# Minibinder substitutions against TraD

The target is the conjugal transfer protein TraD from Methylobacteriaceae, possibly a single domain of it. Its binding site is a largely helical surface, hydrophobic in the middle and bordered by polar and charged side chains.

Target sequence: MSKRSEERSQDAHRKIKLGGLIVKAELADIPTNVLLGLLVEGRERIRDPGEFERLARLGDREFKT

Starting minibinder, 92 residues: SGDSAADYEPATEETKEKVYELLEKFLEKLQRVLAKAEGSKELRDKANAVLVKLGTKMHRAEQRGLITSAALVKKLIKELDAVEAEADAANQ

Structure prediction before any mutation:
């Protein structure tokens, strides 16, 4: 596998993961500035270990649906 | 849908290389299908459902120290082919 092909394959893997999460959360059709804002706010919240653990459990629950 | 042992493989360098190439093909097809389905929420929802299915399997594989199997990815590419055919017919 060439370096360029390997980079594209790894990029595809990341995009599929992240895109799947956005769609599963039903956020694919909101304005992109709102989505980015939501993610930035979430980044600040997870600095608190309690919030980090709470959100991890929420995500685990959503993966079961 | 169900969770089958056949959906997963050991995460060796050999299986990763094969599966990651298929993931690249999946993404390219998904993008093409979504572009063709621009005017149909129903078709976009169908294509996105396939994306969610694959993403969920990838998450489960990571939790188990495995990788999604080549067979699973090929099956999901075929599901996208079906959506593409619907989109092609709708655009005629």
């Amino acid at each position: 596998m060439s370096k360029r092909s390997e980079e594209r394959s790894q990029d595809a893997h990341r995009k599929i993961k992240l895109g799947g999460l956005i769609v599963k959360a039903e956020l694919a059709d909101i304005p992109t500035n709102v989505l980015l804002g939501l993610l930035v706010e979430g980044r600040e919240r997870i600095r608190d270990p309690g919030e980090f653990e709470r959100l991890a459990r929420l995500g685990d629950r959503e993966f079961k649906t | 849908s169900g969770d089958s042992a056949a959906d997963y493989e050991p995460a060796t360098e050999e299986t990763k290389e094969k599966v990651y190439e298929l993931l690249e093909k999946f993404l390219e097809k998904l993008q093409r299908v979504l572009a063709k389905a621009e005017g149909s929420k129903e078709l976009r929802d169908k294509a996105n459902a396939v994306l969610v299915k694959l993403g969920t399997k990838m998450h489960r594989a990571e939790q188990r120290g495995l990788i999604t199997s080549a067979a699973l990815v090929k099956k999901l590419i075929k599901e996208l082919d079906a959506v593409e055919a619907e989109a092609d017919a709708a655009n005629q």

Binder helix 1 meets target M1 and residues from R8 to I16, while helix 2 covers the stretch from H13 to K24 and reaches target F63. None of these binders has been made or assayed; all structures and outcomes are computed.

## Round 1: L23→E

Binder L23, on helix 1, rests against target H13 and I16. Replacing it with glutamate is predicted to strengthen binding greatly, and the substitution is carried forward. E23 keeps both contacts and adds a hydrogen bond to H13, while binder E24 gains contact with target A12. The histidine probably prefers a polar partner to plain hydrocarbon.

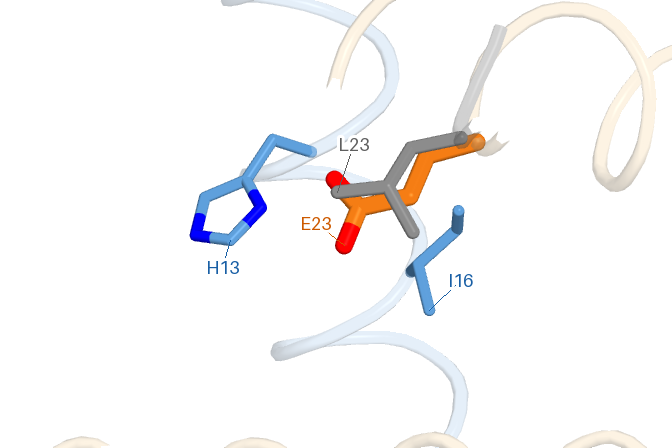
L23→E beside target H13 and I16, with the old side chain gray, the new one orange and target residues blue. These views use one predicted model apiece and draw its polar contacts as dashes; a bond that most other predictions lack is treated as absent in the text.

## Round 2: E23→Q

Glutamine removes the charge from binder E23, which hydrogen-bonds to target H13 and touches both it and I16. This is predicted to be very harmful, so E23 stays. Q23 retains the hydrogen bond and the I16 contact but no longer packs against H13. A hydrogen bond alone seems insufficient, and the negative charge may matter in this basic part of the target.

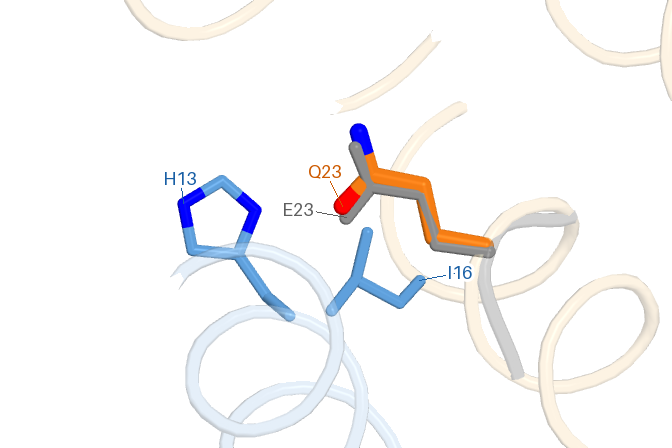
E23→Q with target H13 and I16.

## Round 3: E24→Y

On helix 1, binder E24 forms a salt bridge with target R8, hydrogen-bonds to S9 and touches A12. Tyrosine here is predicted to be harmless but brings no gain, and is not kept. Y24 lies against R8 and A12 without either polar bond. Binder E21 takes over the hydrogen bond to S9, which may help offset the loss.

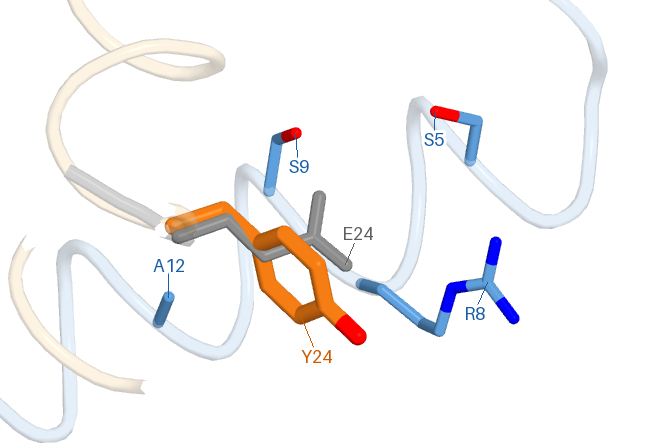
E24→Y with target S5, R8, S9 and A12.

## Round 4: L51→Y

Binder L51, on helix 2, covers target I16, G19 and G20. Tyrosine is predicted to weaken binding, and leucine remains. Y51 adds contact with target V23 and a hydrogen bond to the G20 backbone, but binder F26 loses touch with I16. Glycines let helices approach closely, and the larger ring may disturb that fit.

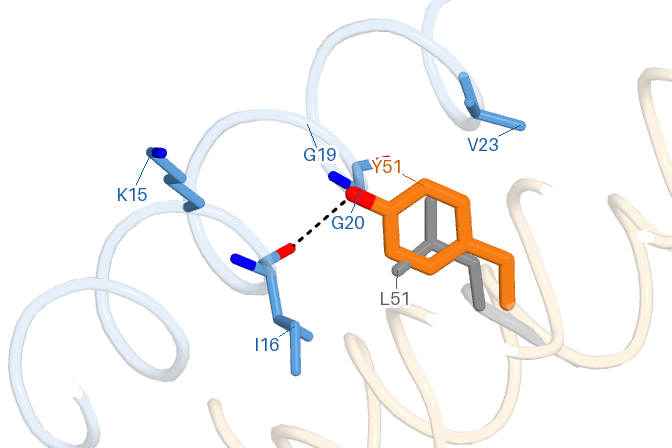
L51→Y with target K15, I16, G19, G20 and V23.

## Round 5: T56→D

Binder T56, on helix 2, only grazes target K24 and F63. Aspartate is predicted to improve binding and joins E23 in the best design so far. D56 forms a salt bridge with K24, which likely gives a marginal position a useful role.

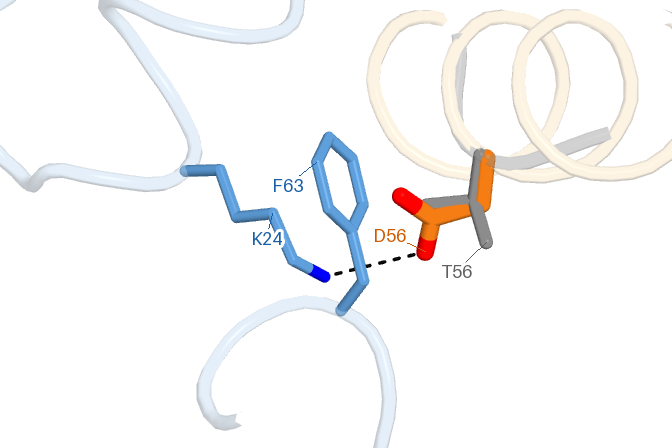
T56→D with target K24 and F63.

## Round 6: L51→Y

With D56 in place, tyrosine again replaces binder L51 over target I16, G19 and G20. It is predicted to impair binding and is dropped. Y51 reaches target V23 and hydrogen-bonds to the K15 and G20 backbones, yet binder F26 loses I16 and binder R44 loses its salt bridge to target D29. The added bonds apparently do not repay the disruption.

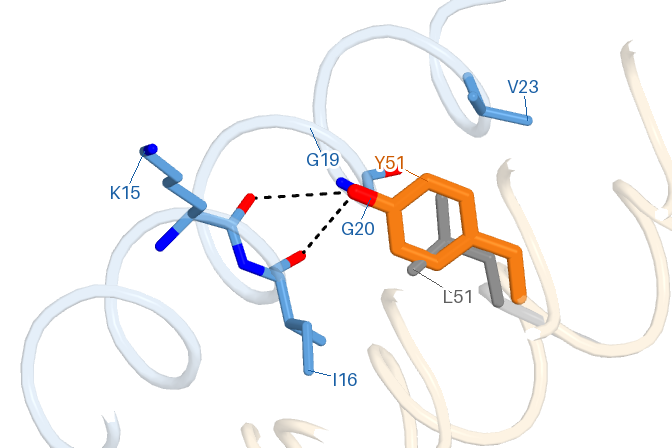
L51→Y near target K15, I16, G19, G20 and V23.

## Round 7: D56→L

Leucine replaces binder D56, the salt-bridge partner of target K24. The substitution is predicted to be harmful, so D56 stays. L56 leans on target F63, but the K24 bridge disappears, as does the one between binder R44 and target D29. Charge pairing seems worth more here than hydrophobic contact.

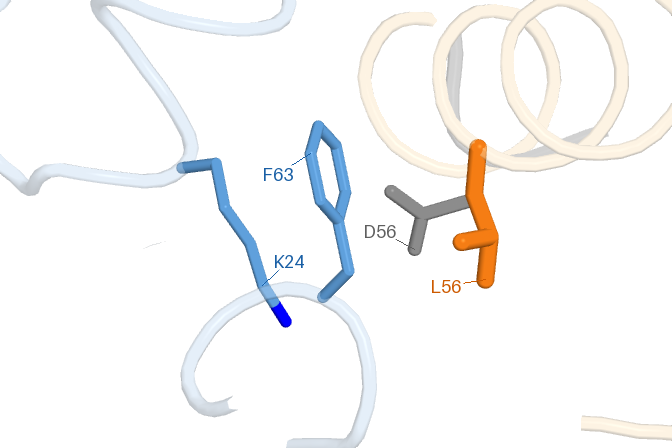
D56→L with target K24 and F63.

## Round 8: E23→D

Aspartate shortens binder E23, which faces target H13 and I16, by one carbon. Predicted binding is about the same, and E23 is retained. D23 preserves both contacts and the H13 hydrogen bond, although binder R44 loses its bridge to target D29. Taken with the glutamine result, this suggests that the carboxylate matters more than side-chain length.

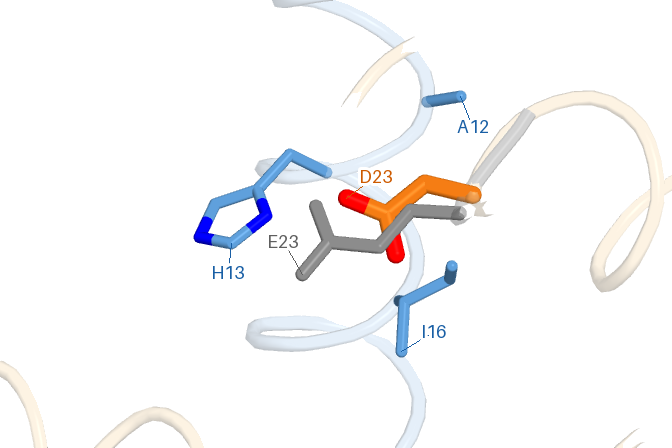
E23→D with target A12, H13 and I16.

## Round 9: L54→W

Binder L54, on helix 2, is one of several side chains surrounding target I16. Tryptophan is predicted to weaken binding sharply and is discarded. W54 still touches I16, so the contacts do not explain the result. Its bulk may be hard to accommodate among its neighbors.

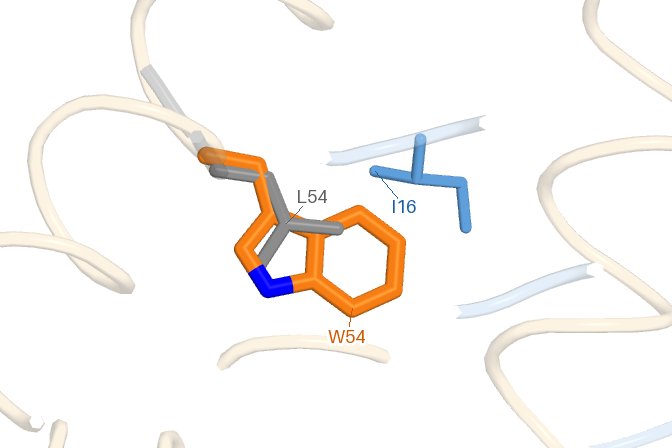
L54→W with target I16.

## Round 10: R44→K

Binder R44, on helix 2, forms a salt bridge with D29 in a target loop. Lysine is predicted to be neutral, and arginine stays. K44 makes only glancing contact with D29, suggesting that this bridge contributes little.

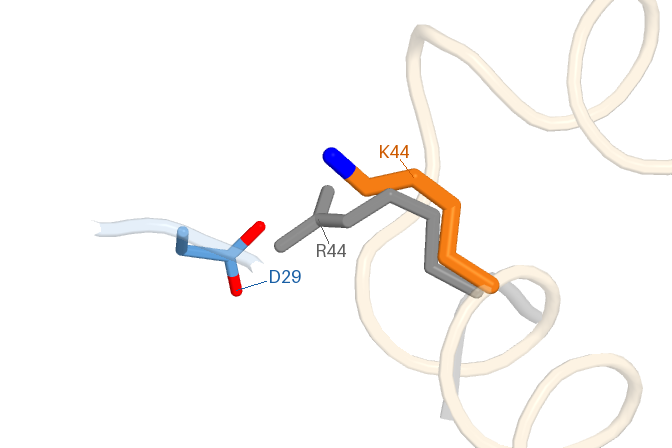
R44→K with target D29.

## Round 11: E21→K and V52→L

Binder E21, on helix 1, brushes target M1 and S9, while V52, on helix 2, sits against target V23 and K24. Together, the substitutions are predicted to be helpful, and both enter the best design so far.

K21 contacts M1 and hydrogen-bonds to target S5, despite lying near the positive R8. L52 keeps the same partners as valine. Elsewhere, binder L51 gains V23 and binder K41 bridges to target D29, though binder D45 also comes near that acid. Fuller packing around V23 or the new polar bonds could be responsible; neither substitution can be credited alone.

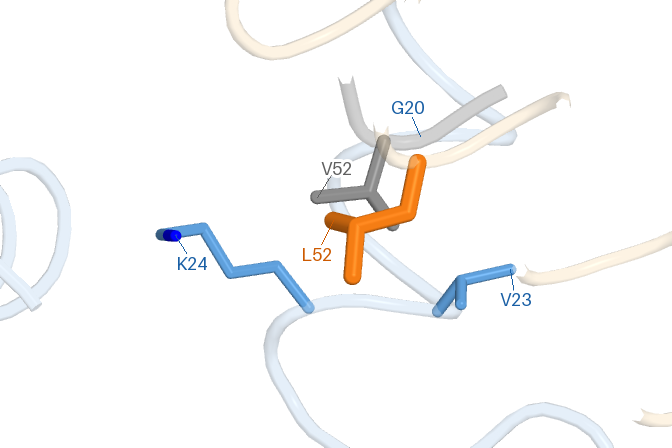
V52→L with target G20, V23 and K24.

## Round 12: L54→V

Valine shortens binder L54 where it meets target I16. The change is predicted to be harmless, without an advantage, so leucine remains. V54 scarcely reaches I16, which implies that close contact from this position is dispensable.

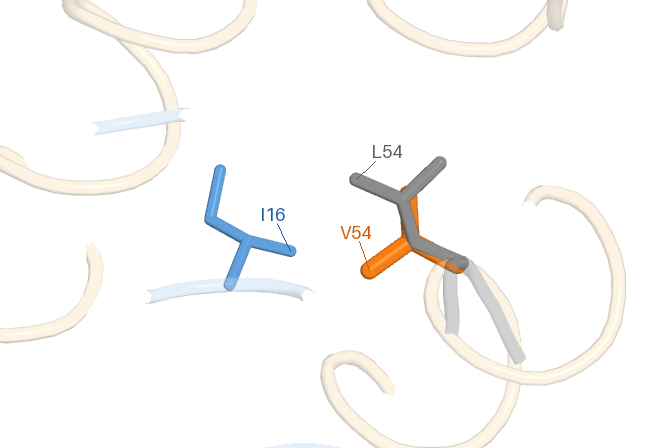
L54→V with target I16.

## Round 13: E23→V

Binder E23, hydrogen-bonded to target H13 and touching I16, becomes valine. This is predicted to impair binding severely and is not adopted. The valine contacts target A12 and H13 with no hydrogen bond. Binder L51 also loses target G20 and V23, and binder E13 approaches the like-charged target E6. As with leucine and glutamine, the missing carboxylate is the likely cause.

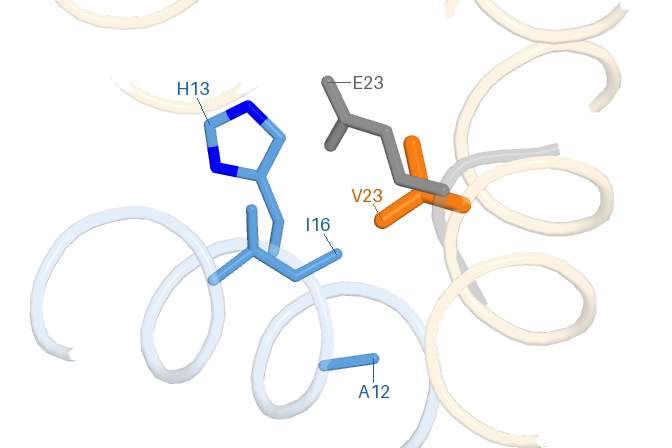
E23→V with target A12, H13 and I16.

## Round 14: F26→Y

Tyrosine adds a hydroxyl to binder F26, a helix 1 neighbor of target I16. Binding is predicted to be essentially unchanged, and F26 is kept. Y26 maintains the contact, presumably through the ring common to both residues.

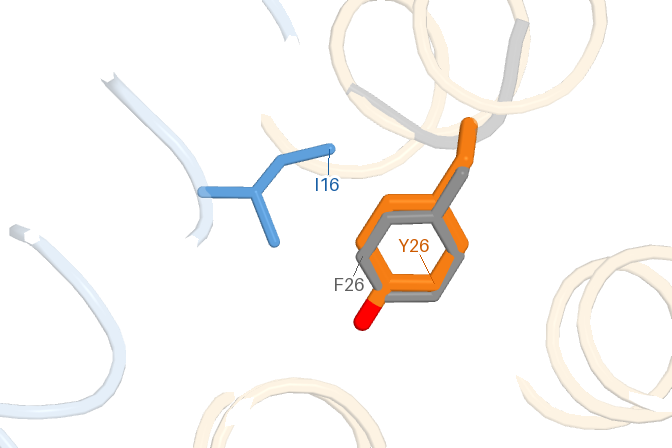
F26→Y with target I16.

## Round 15: E24→H and D56→E

Binder E24 engages target R8, S9 and A12, and binder D56 pairs with target K24. The double substitution is predicted to weaken binding, so neither is carried forward. H24 touches R8 and A12 without the salt bridge or hydrogen bond, while E56 still bridges to K24. Binder K21 loses its bond to target S5, and binder L51 loses target G20 and V23. Since tyrosine at position 24 is tolerated, the lost E24 bonds may not be the whole explanation, and the two effects cannot be separated.

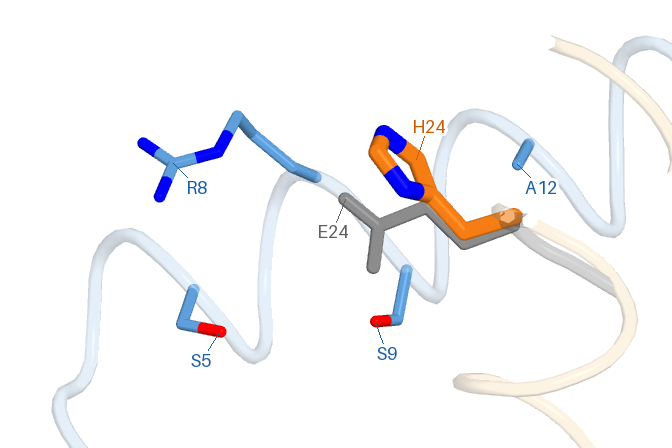
E24→H with target S5, R8, S9 and A12.

## Round 16: Y20→T and D45→K

Binder Y20, on helix 1, spans target S9, Q10 and H13; D45, on helix 2, sits near the like-charged target D29. Changing both is predicted to be harmful, and the pair is set aside. T20 reaches only S9, and K45 finds no lasting partner. The binder also loses the links from E17 to target M1, K21 to S5 and K41 to D29. Losing the aromatic surface may outweigh any relief of repulsion, though neither substitution is tested alone.

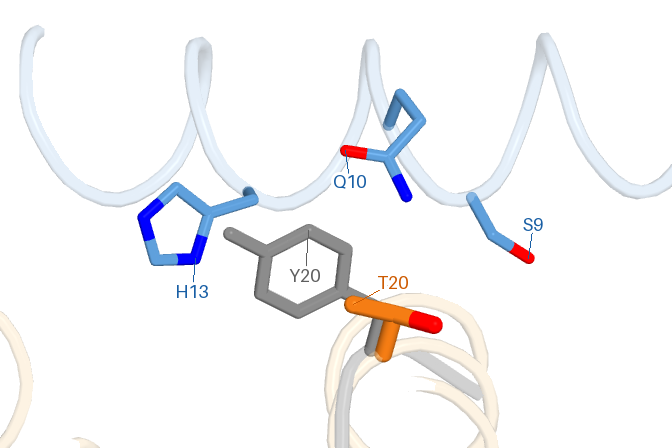
Y20→T with target S9, Q10 and H13.

## Round 17: E17→K

Lysine reverses the charge of binder E17, which touches target M1 from helix 1. It is predicted to make little difference, so E17 stays. K17 trades that contact for a salt bridge with target E6, perhaps an even exchange at the interface's edge.

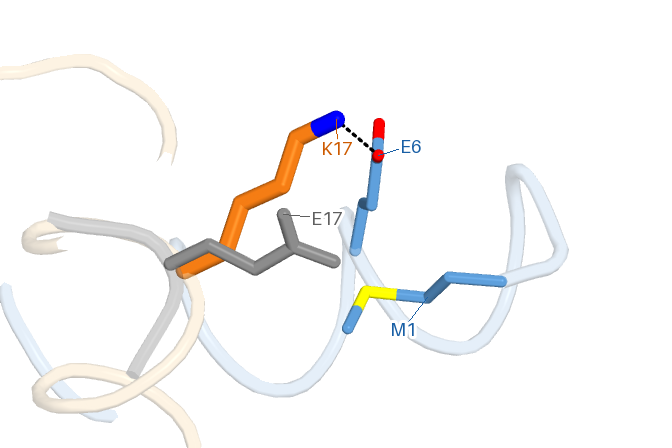
E17→K with target M1 and E6.

## Round 18: L54→R and M58→A

On helix 2, binder L54 touches target I16, and M58 lies across target H13, I16 and K17. The combination is predicted to impair binding greatly and is rejected. R54 still meets I16, but A58 keeps only a faint contact with K17. Lost methionine packing, a bulky charged group beside I16, or both could account for this.

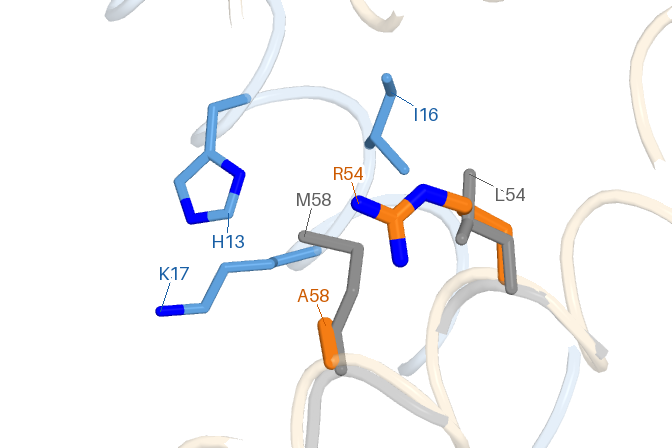
L54→R and M58→A with target H13, I16 and K17.

## The design with L23→E, T56→D, E21→K and V52→L

The best design overall comes from round 11. It is predicted to bind far better than the start, and its interface is modelled with confidence.

Final sequence: SGDSAADYEPATEETKEKVYKLEEKFLEKLQRVLAKAEGSKELRDKANAVLLKLGDKMHRAEQRGLITSAALVKKLIKELDAVEAEADAANQ

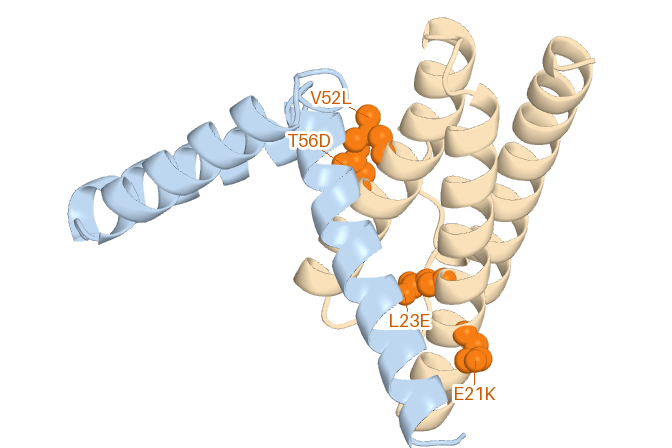
The final complex, with the target pale blue, the binder pale orange and side chains that differ from the start as orange spheres.

## What TraD wants from a binder

The predictions most clearly favor an acid, glutamate or aspartate, at binder position 23 facing target H13. They also favor aspartate at 56 facing target K24, and K21 with L52 as a pair.

In the models, binder F26, L27, L51, L54 and M58 form a hydrophobic cluster around target I16, with Y20 covering target S9, Q10 and H13. L27 is never varied, and support for keeping Y20 and M58 comes only from double substitutions. Positions 17, 24, 26 and 44 tolerate the single changes tried, as position 54 does valine.

The predictions disfavor uncharged residues at 23, leucine at 56, tyrosine at 51 and tryptophan at 54. Overall, they favor moderately sized hydrophobic side chains over the target's I16 and glycines, with acids placed to meet H13 and K24.